The target is a bacterial transposase IS200-like domain-containing protein.

Target sequence: MIHAVWGTKSRHPYLTKEIRQGVISHIKENAQKKQIYIDTINGYTDHIHCLFGLNADISIAKTLQLIKGESAFWINQEKLTIPKFEWADEYFAASVSESQLNKVRAYILNQEEHHKKISFASEYENFIKKYNFTNHG

Starting minibinder sequence: SLRPQTAVHAPGPDTRLEATLDEDGIATATYRDGDDSATMTADFSDVLDSDSDSVVAVEVPFEFRGETKTATFFLVPGENTFAARLEQ

The two are predicted to dock like this:
Amino acid sequence: MIHAVWGTKSRHPYLTKEIRQGVISHIKENAQKKQIYIDTINGYTDHIHCLFGLNADISIAKTLQLIKGESAFWINQEKLTIPKFEWADEYFAASVSESQLNKVRAYILNQEEHHKKISFASEYENFIKKYNFTNHG
Amino acid sequence: SLRPQTAVHAPGPDTRLEATLDEDGIATATYRDGDDSATMTADFSDVLDSDSDSVVAVEVPFEFRGETKTATFFLVPGENTFAARLEQ
């Protein structure tokens, strides 16, 4: 299982609750048609967390290109946002051990409740800070 | 602990750092930018059996197109979590 995190361009809060649910539903439906197994997906106003199964014949990079590219196109075709919607180009991904799967699932599912108390705090920044020590000494 | 582990940092559409941590605690990574690539390793063997929740980081300089770049690899042994980041 792979846990991936990516944000909206410049962390613009495009993903209001109603828009977010529609975007998530579309991603899940499109992934299913492409035989991409999504275990858990959720997010907040400016980012997405996705726990997915990696097929042996497709890379993490290609999997995310398919999900991010198609969903951005669909959002703009449906004109769900003002201004024009874009994902950030940057993403992070990491494998999840069997012992951590339930913890990661719960973390992903609780994004809305977690962020209601921490206005516009980015899970993307928290994910980066957890795995990014910039201490050079 | 589940091994091997994989981590990716993609700063942009044409660049990515991909890493795998093996059962012996050796991370092997490839940095790609367009058609060019470089490989590097980081050694976590000294902390592989730890139950610590502290982050262990290894900075690895590497050469790419005549420039020195730096990748940082992270392991949280107690959480069995591995990550990678391209610096700058």

All structures and outcomes here are model predictions, and none was tested experimentally.

With Phe82Tyr + Ala84Tyr, the binder was predicted to bind far more loosely than the starting design, which served as the first template. Both positions lie in binder strand 7 and had only grazed the target, at Ala94 and Phe92 respectively. The variant could not be placed reliably on the target. Added bulk may have been the problem, but neither edit could be blamed individually, and both were dropped.

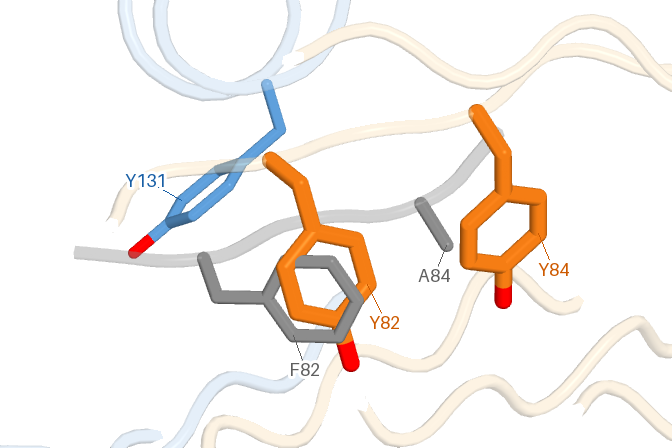
Phe82Tyr + Ala84Tyr near target Tyr131, with old side chains in gray, new ones in orange and target residues in blue. In every panel, a dashed line is a polar contact in that particular model; the text counts only contacts that most of the models share.

When Ala7Met was applied, predicted binding weakened sharply. Ala7, in binder strand 1, had lightly touched target Ala93 and Ala94, and its neighbours Thr6 and Val8 formed backbone hydrogen bonds with that target strand. Methionine gave no dependable bound structure, perhaps because a long side chain crowded the pairing. Alanine stayed.

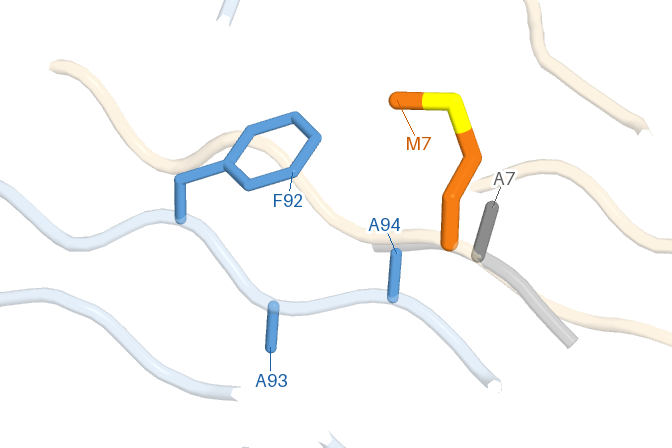
Ala7Met with target Phe92, Ala93 and Ala94.

For Pro11Leu, computed binding improved. The strand 1 proline had only brushed target Asp89 and Glu90, whereas leucine packed against Glu90. Elsewhere, binder Val76 gained contact with target Phe133. Leucine offers more reach and restores the backbone NH that proline lacks, either of which may have suited a paired strand. This variant became the template.

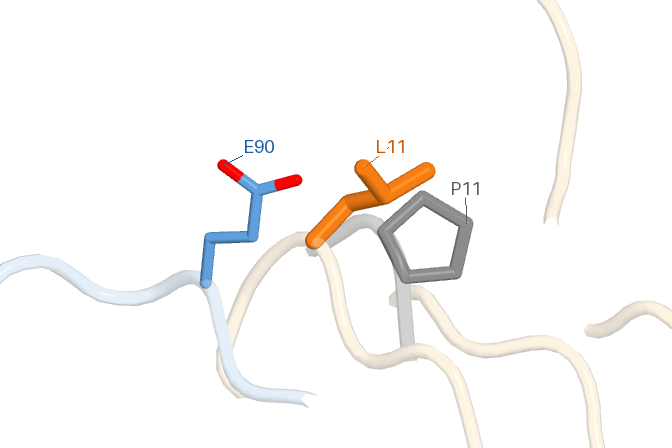
Pro11Leu with target Glu90.

Under Arg16Lys, modelled binding was worse. Arg16, in binder strand 2, had packed against target Ala61, which lysine scarcely reached. Binder Val8 also lost its contact with target Ile60. Since the charge was unchanged, arginine's length and broad, flat tip probably mattered against this helix. Arg16 was retained.

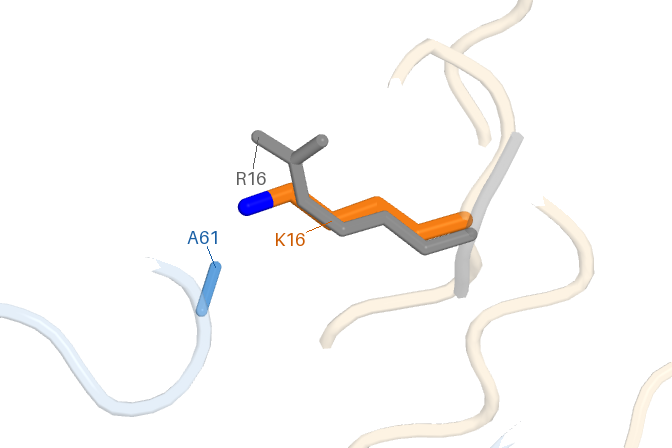
Arg16Lys with target Ala61.

The edit Arg85Glu made the design a poorer binder in the prediction. This strand 7 position had glanced off target Phe92, and glutamate added only a faint touch on Ile128. Binder Phe74 meanwhile traded target Phe133 for Asn132. Placing a negative charge in the vicinity of target Glu125 was a plausible cost, and the edit was discarded.

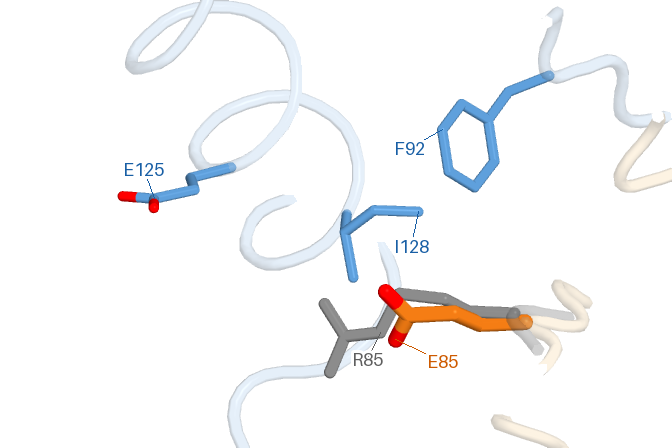
Arg85Glu with target Phe92, Glu125 and Ile128.

With Glu79Gln, the modelled complex seemed about as tightly bound as the template's. In this binder loop, glutamate had made a backbone hydrogen bond to target Ser97, packed on Gln100 and formed a salt bridge with Lys103. Glutamine kept only the Gln100 contact and added Tyr131. Either the new packing compensated or the salt bridge was worth little. The template did not change.

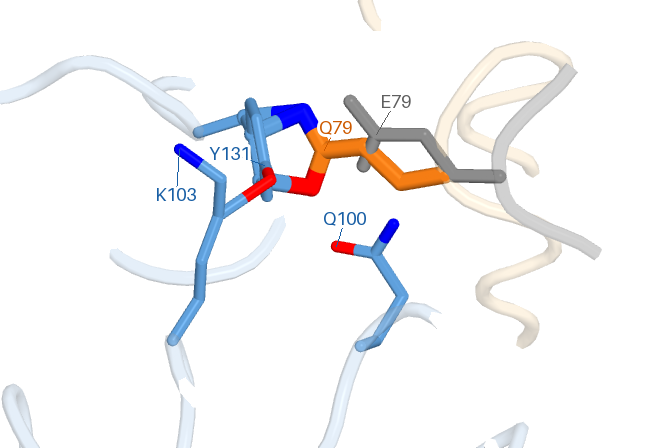
Glu79Gln with target Gln100, Lys103 and Tyr131.

Carrying Ala10Gly, the binder was predicted to hold the target more tightly. Glycine preserved the strand 1 backbone hydrogen bond with target Tyr91 but gave up alanine's packing on that residue. The binder shifted, and its Pro13 and Val55 lost contact with target Asp89 and Asn132, respectively. These losses did not explain the gain, though a more flexible strand may have settled more comfortably. Gly10 entered the template.

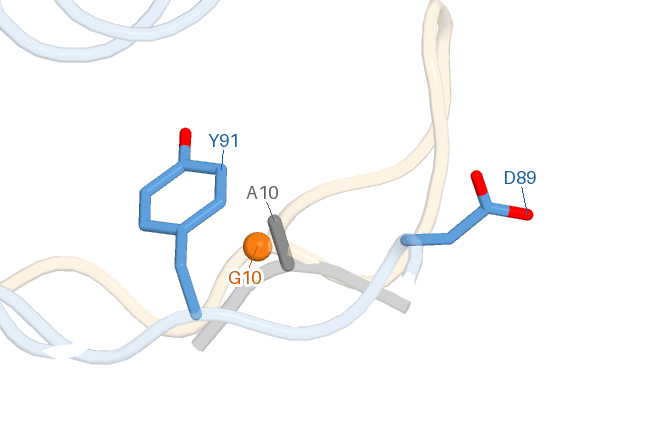
Ala10Gly with target Asp89 and Tyr91.

When Glu79Arg + Asn80Gln was applied, expected binding strengthened. In the current template, binder Glu79 had only skimmed target Ser97, Gln100 and Lys103. Arginine brought a positive charge close to Lys103, normally an unfavorable arrangement, while loop position 80 touched Ser97 lightly both before and after. The contacts offered no clear explanation, and neither edit could be credited alone. Both were carried forward.

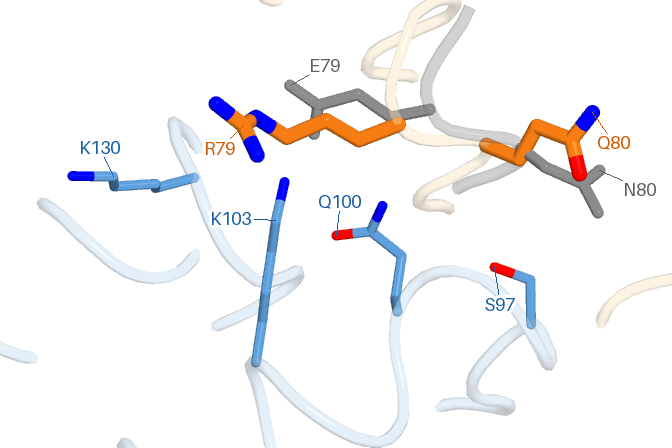
Glu79Arg + Asn80Gln with target Ser97, Gln100, Lys103 and Lys130.

For Ala7Met, now made on the updated template, computed binding suffered. In place of alanine's light touch on target Ala93 and Ala94, methionine packed against Phe92, Ala94 and Phe127, and the binder moved on the target. The extra hydrophobic contact apparently did not repay the displacement needed to fit it. Ala7 was kept again.

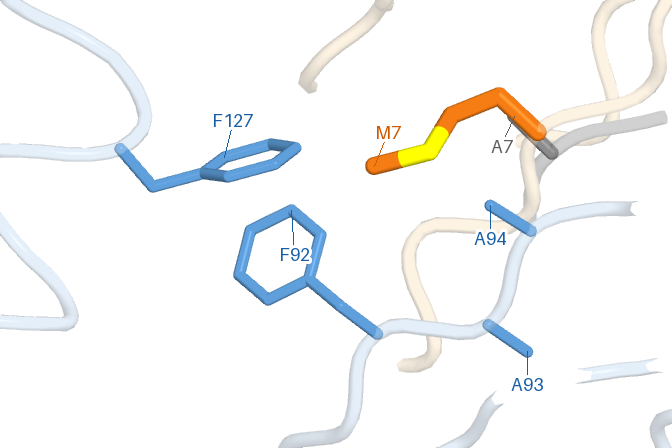
Ala7Met with target Phe92, Ala93, Ala94 and Phe127.

Under Arg79Asn, predicted binding was weaker. The neutral asparagine removed the like-charge encounter with target Lys103, made a backbone hydrogen bond to Ser97 and packed on Gln100. Those changes looked favorable and so did not account for the outcome. Arg79 remained in the template.

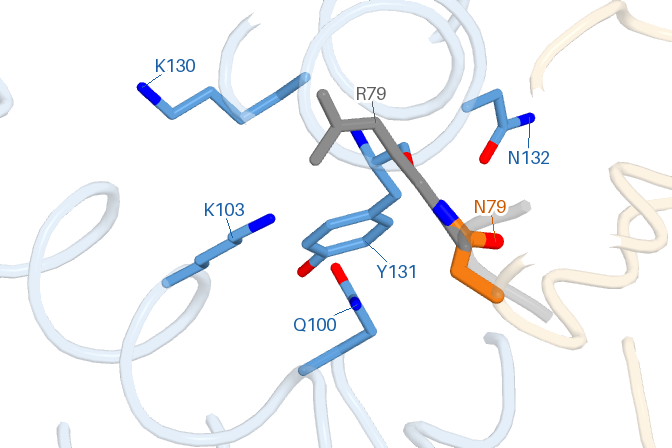
Arg79Asn with target Gln100, Lys103, Lys130, Tyr131 and Asn132.

The pair His9Tyr + Arg79Lys made the design a far poorer binder in the model. In strand 1, tyrosine kept histidine's hydrogen bond and packing with target Glu90, but exchanged Phe92 for Tyr124. Binder Lys79 stayed near the like charge of target Lys103 and added packing on Gln100 and Tyr131. Losing Phe92 may have hurt, although the two edits could not be separated. Neither was kept.

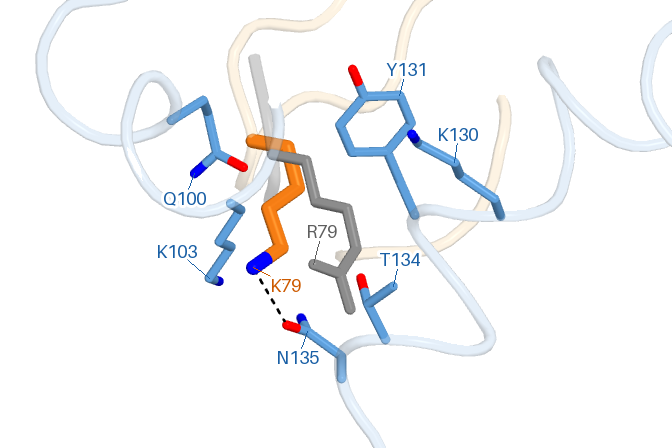
The Arg79Lys edit with target Gln100, Lys103, Lys130, Tyr131, Thr134 and Asn135.

With Gln5Arg, the predicted complex seemed about as tight as before. Glutamine, early in binder strand 1, had grazed target Ser95, and arginine grazed both Ser95 and Ser97. Neither side chain engaged firmly, which suggested a peripheral position tolerant of added charge. The template kept Gln5.

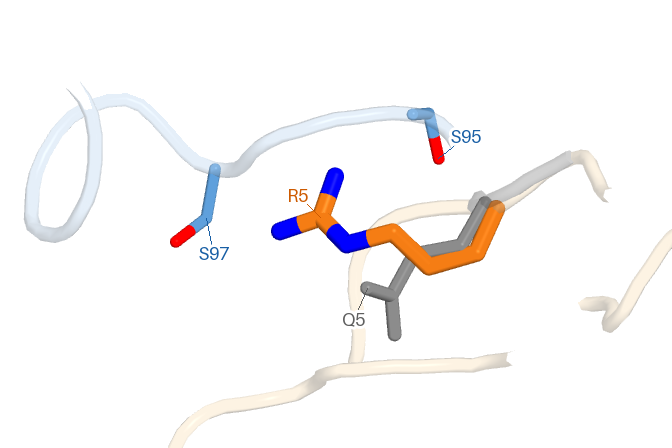
Gln5Arg with target Ser95 and Ser97.

Carrying Phe82Lys, the binder was predicted to bind far more loosely. The strand 7 phenylalanine had made marginal contact with target Ala94, and lysine made equally marginal contact with Phe92 and Tyr131. The binder shifted so that its Ala83 packed on target Phe92 and its Arg85 on Ile128, while its His9 lost Phe92. Phe82 may have supported the binder's own hydrophobic packing, a role poorly suited to a charged residue. It was retained.

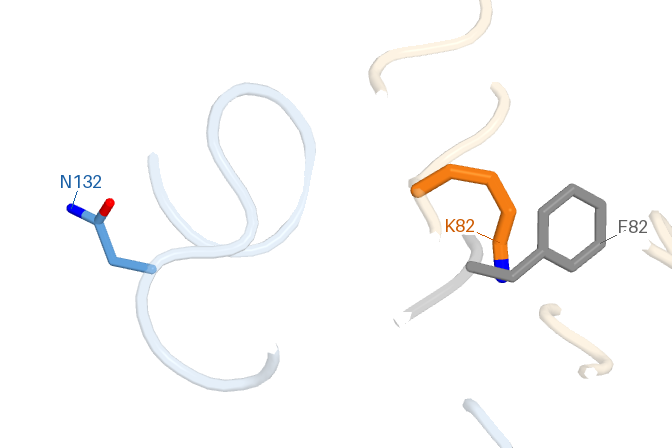
Phe82Lys with target Asn132.

When Phe74Tyr was applied, computed binding was essentially unchanged. Both rings, on binder strand 6, only brushed target Ile128, and the added hydroxyl found no hydrogen-bond partner on the target. The edit was not adopted.

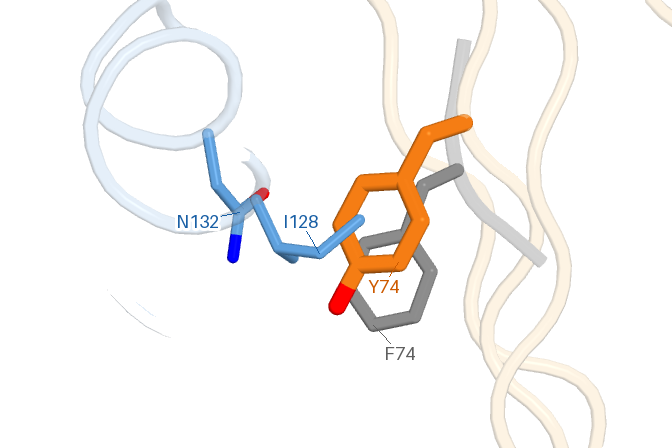
Phe74Tyr with target Ile128 and Asn132.

For His9Glu, modelled binding suffered severely. Binder His9 had hydrogen-bonded to target Glu90 and packed on both Glu90 and Phe92, whereas the variant had no trustworthy placement. Glutamate would set one carboxylate against another and remove the ring beside Phe92, which probably explained the loss. His9 stayed.

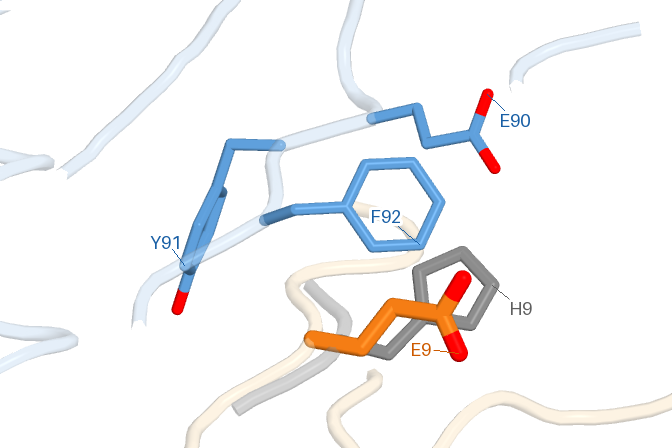
His9Glu laid onto the earlier design's pose, with target Glu90, Tyr91 and Phe92.

Under Arg79Asp, predicted binding was much worse. Like asparagine, aspartate made a backbone hydrogen bond to target Ser97 and packed on Gln100. It ended the like-charge pairing with Lys103 but formed no salt bridge there. The contacts again left the result unexplained, although both short side chains had now fared worse than arginine in this binder loop. Arg79 was kept.

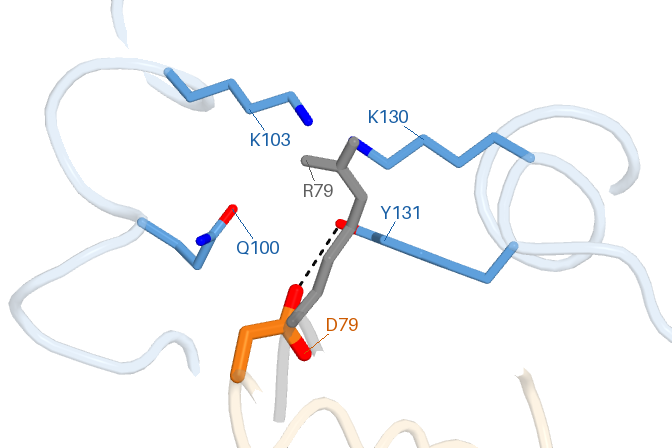
Arg79Asp with target Gln100, Lys103, Lys130 and Tyr131.

The edit Ala7Gly made the design a much weaker binder in the prediction. Alanine's methyl group had only just touched target Ala93 and Ala94, yet without it no reliable bound arrangement emerged. Together with the methionine results, this suggested a snug site needing a small side chain, with glycine perhaps leaving the middle of the paired strand too flexible. The template kept alanine.

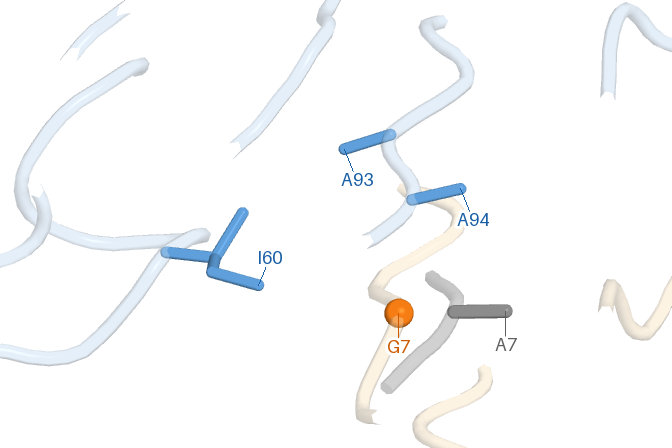
Ala7Gly laid onto the earlier design's pose, with target Ile60, Ala93 and Ala94.

With Phe74Ser, the modelled complex seemed more tightly bound. Phenylalanine had lightly touched target Ile128, and serine made no consistent target contact, but binder Arg85 now packed against Ile128. Removing the ring may have made room for that arginine, which would also fit the lack of change with the similarly bulky tyrosine. This variant became the template.

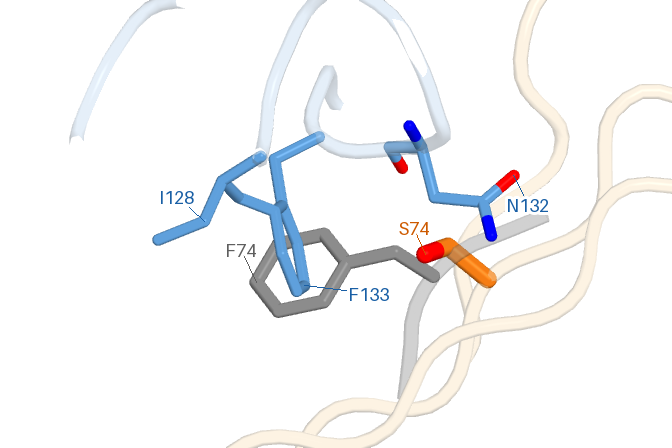
Phe74Ser with target Ile128, Asn132 and Phe133.

That template was the best design overall. It carried Ala10Gly + Pro11Leu + Phe74Ser + Glu79Arg + Asn80Gln, had a confidently modelled interface, and was predicted to bind far better than the starting design.

Final minibinder sequence: SLRPQTAVHGLGPDTRLEATLDEDGIATATYRDGDDSATMTADFSDVLDSDSDSVVAVEVPFEFRGETKTATFSLVPGRQTFAARLEQ

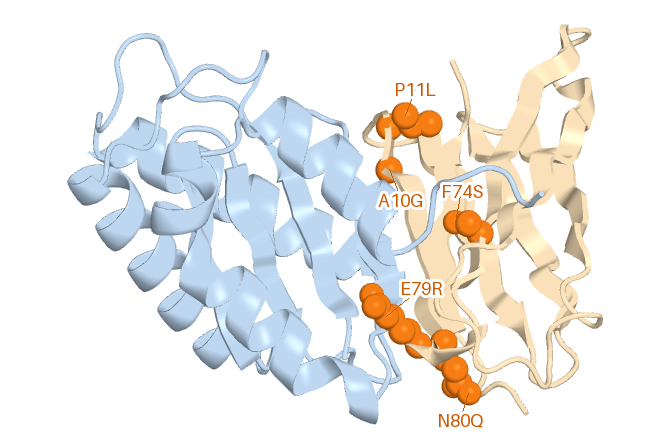
The whole final complex, with the target in pale blue, the binder in pale orange and side chains that differ from the start as orange spheres.

Overall, the predictions favored a binder that paired its first strand with the target strand running from Tyr91 to Ser95. Binder Thr6, Val8 and Gly10 made the backbone hydrogen bonds, to target Ser95, Ala93 and Tyr91 respectively, and the hydrophobic Val8 also packed on Ile60 and Tyr91. Along this binder strand, the preferred residues were a small alanine at 7, glycine at 10, leucine rather than proline at 11, and histidine at 9, where it could hydrogen-bond to target Glu90 and rest on Phe92.

Around that pairing, the predictions favored three binder arginines. Arg16 packed on target Ala61, and Arg85 packed on Phe92 and Ile128 while forming a salt bridge with Glu125. Arg79, adopted together with Gln80, ended up packing on target Gln100 and making a backbone hydrogen bond to Ser97, despite the nearby Lys103. Binder Thr81 packed against target Tyr131, while position 82 did best as phenylalanine and position 74 as a small serine.

The changes to avoid in the binder, by these predictions, were methionine or glycine at 7, glutamate at 9 or 85, lysine at 16 or 82, and asparagine or aspartate at 79. The pairs Phe82Tyr + Ala84Tyr and His9Tyr + Arg79Lys were also disfavored. Added contacts often failed to improve predicted binding, and two helpful edits made a side chain smaller, so preserving the fit of the paired strands appeared to matter more than adding bulk.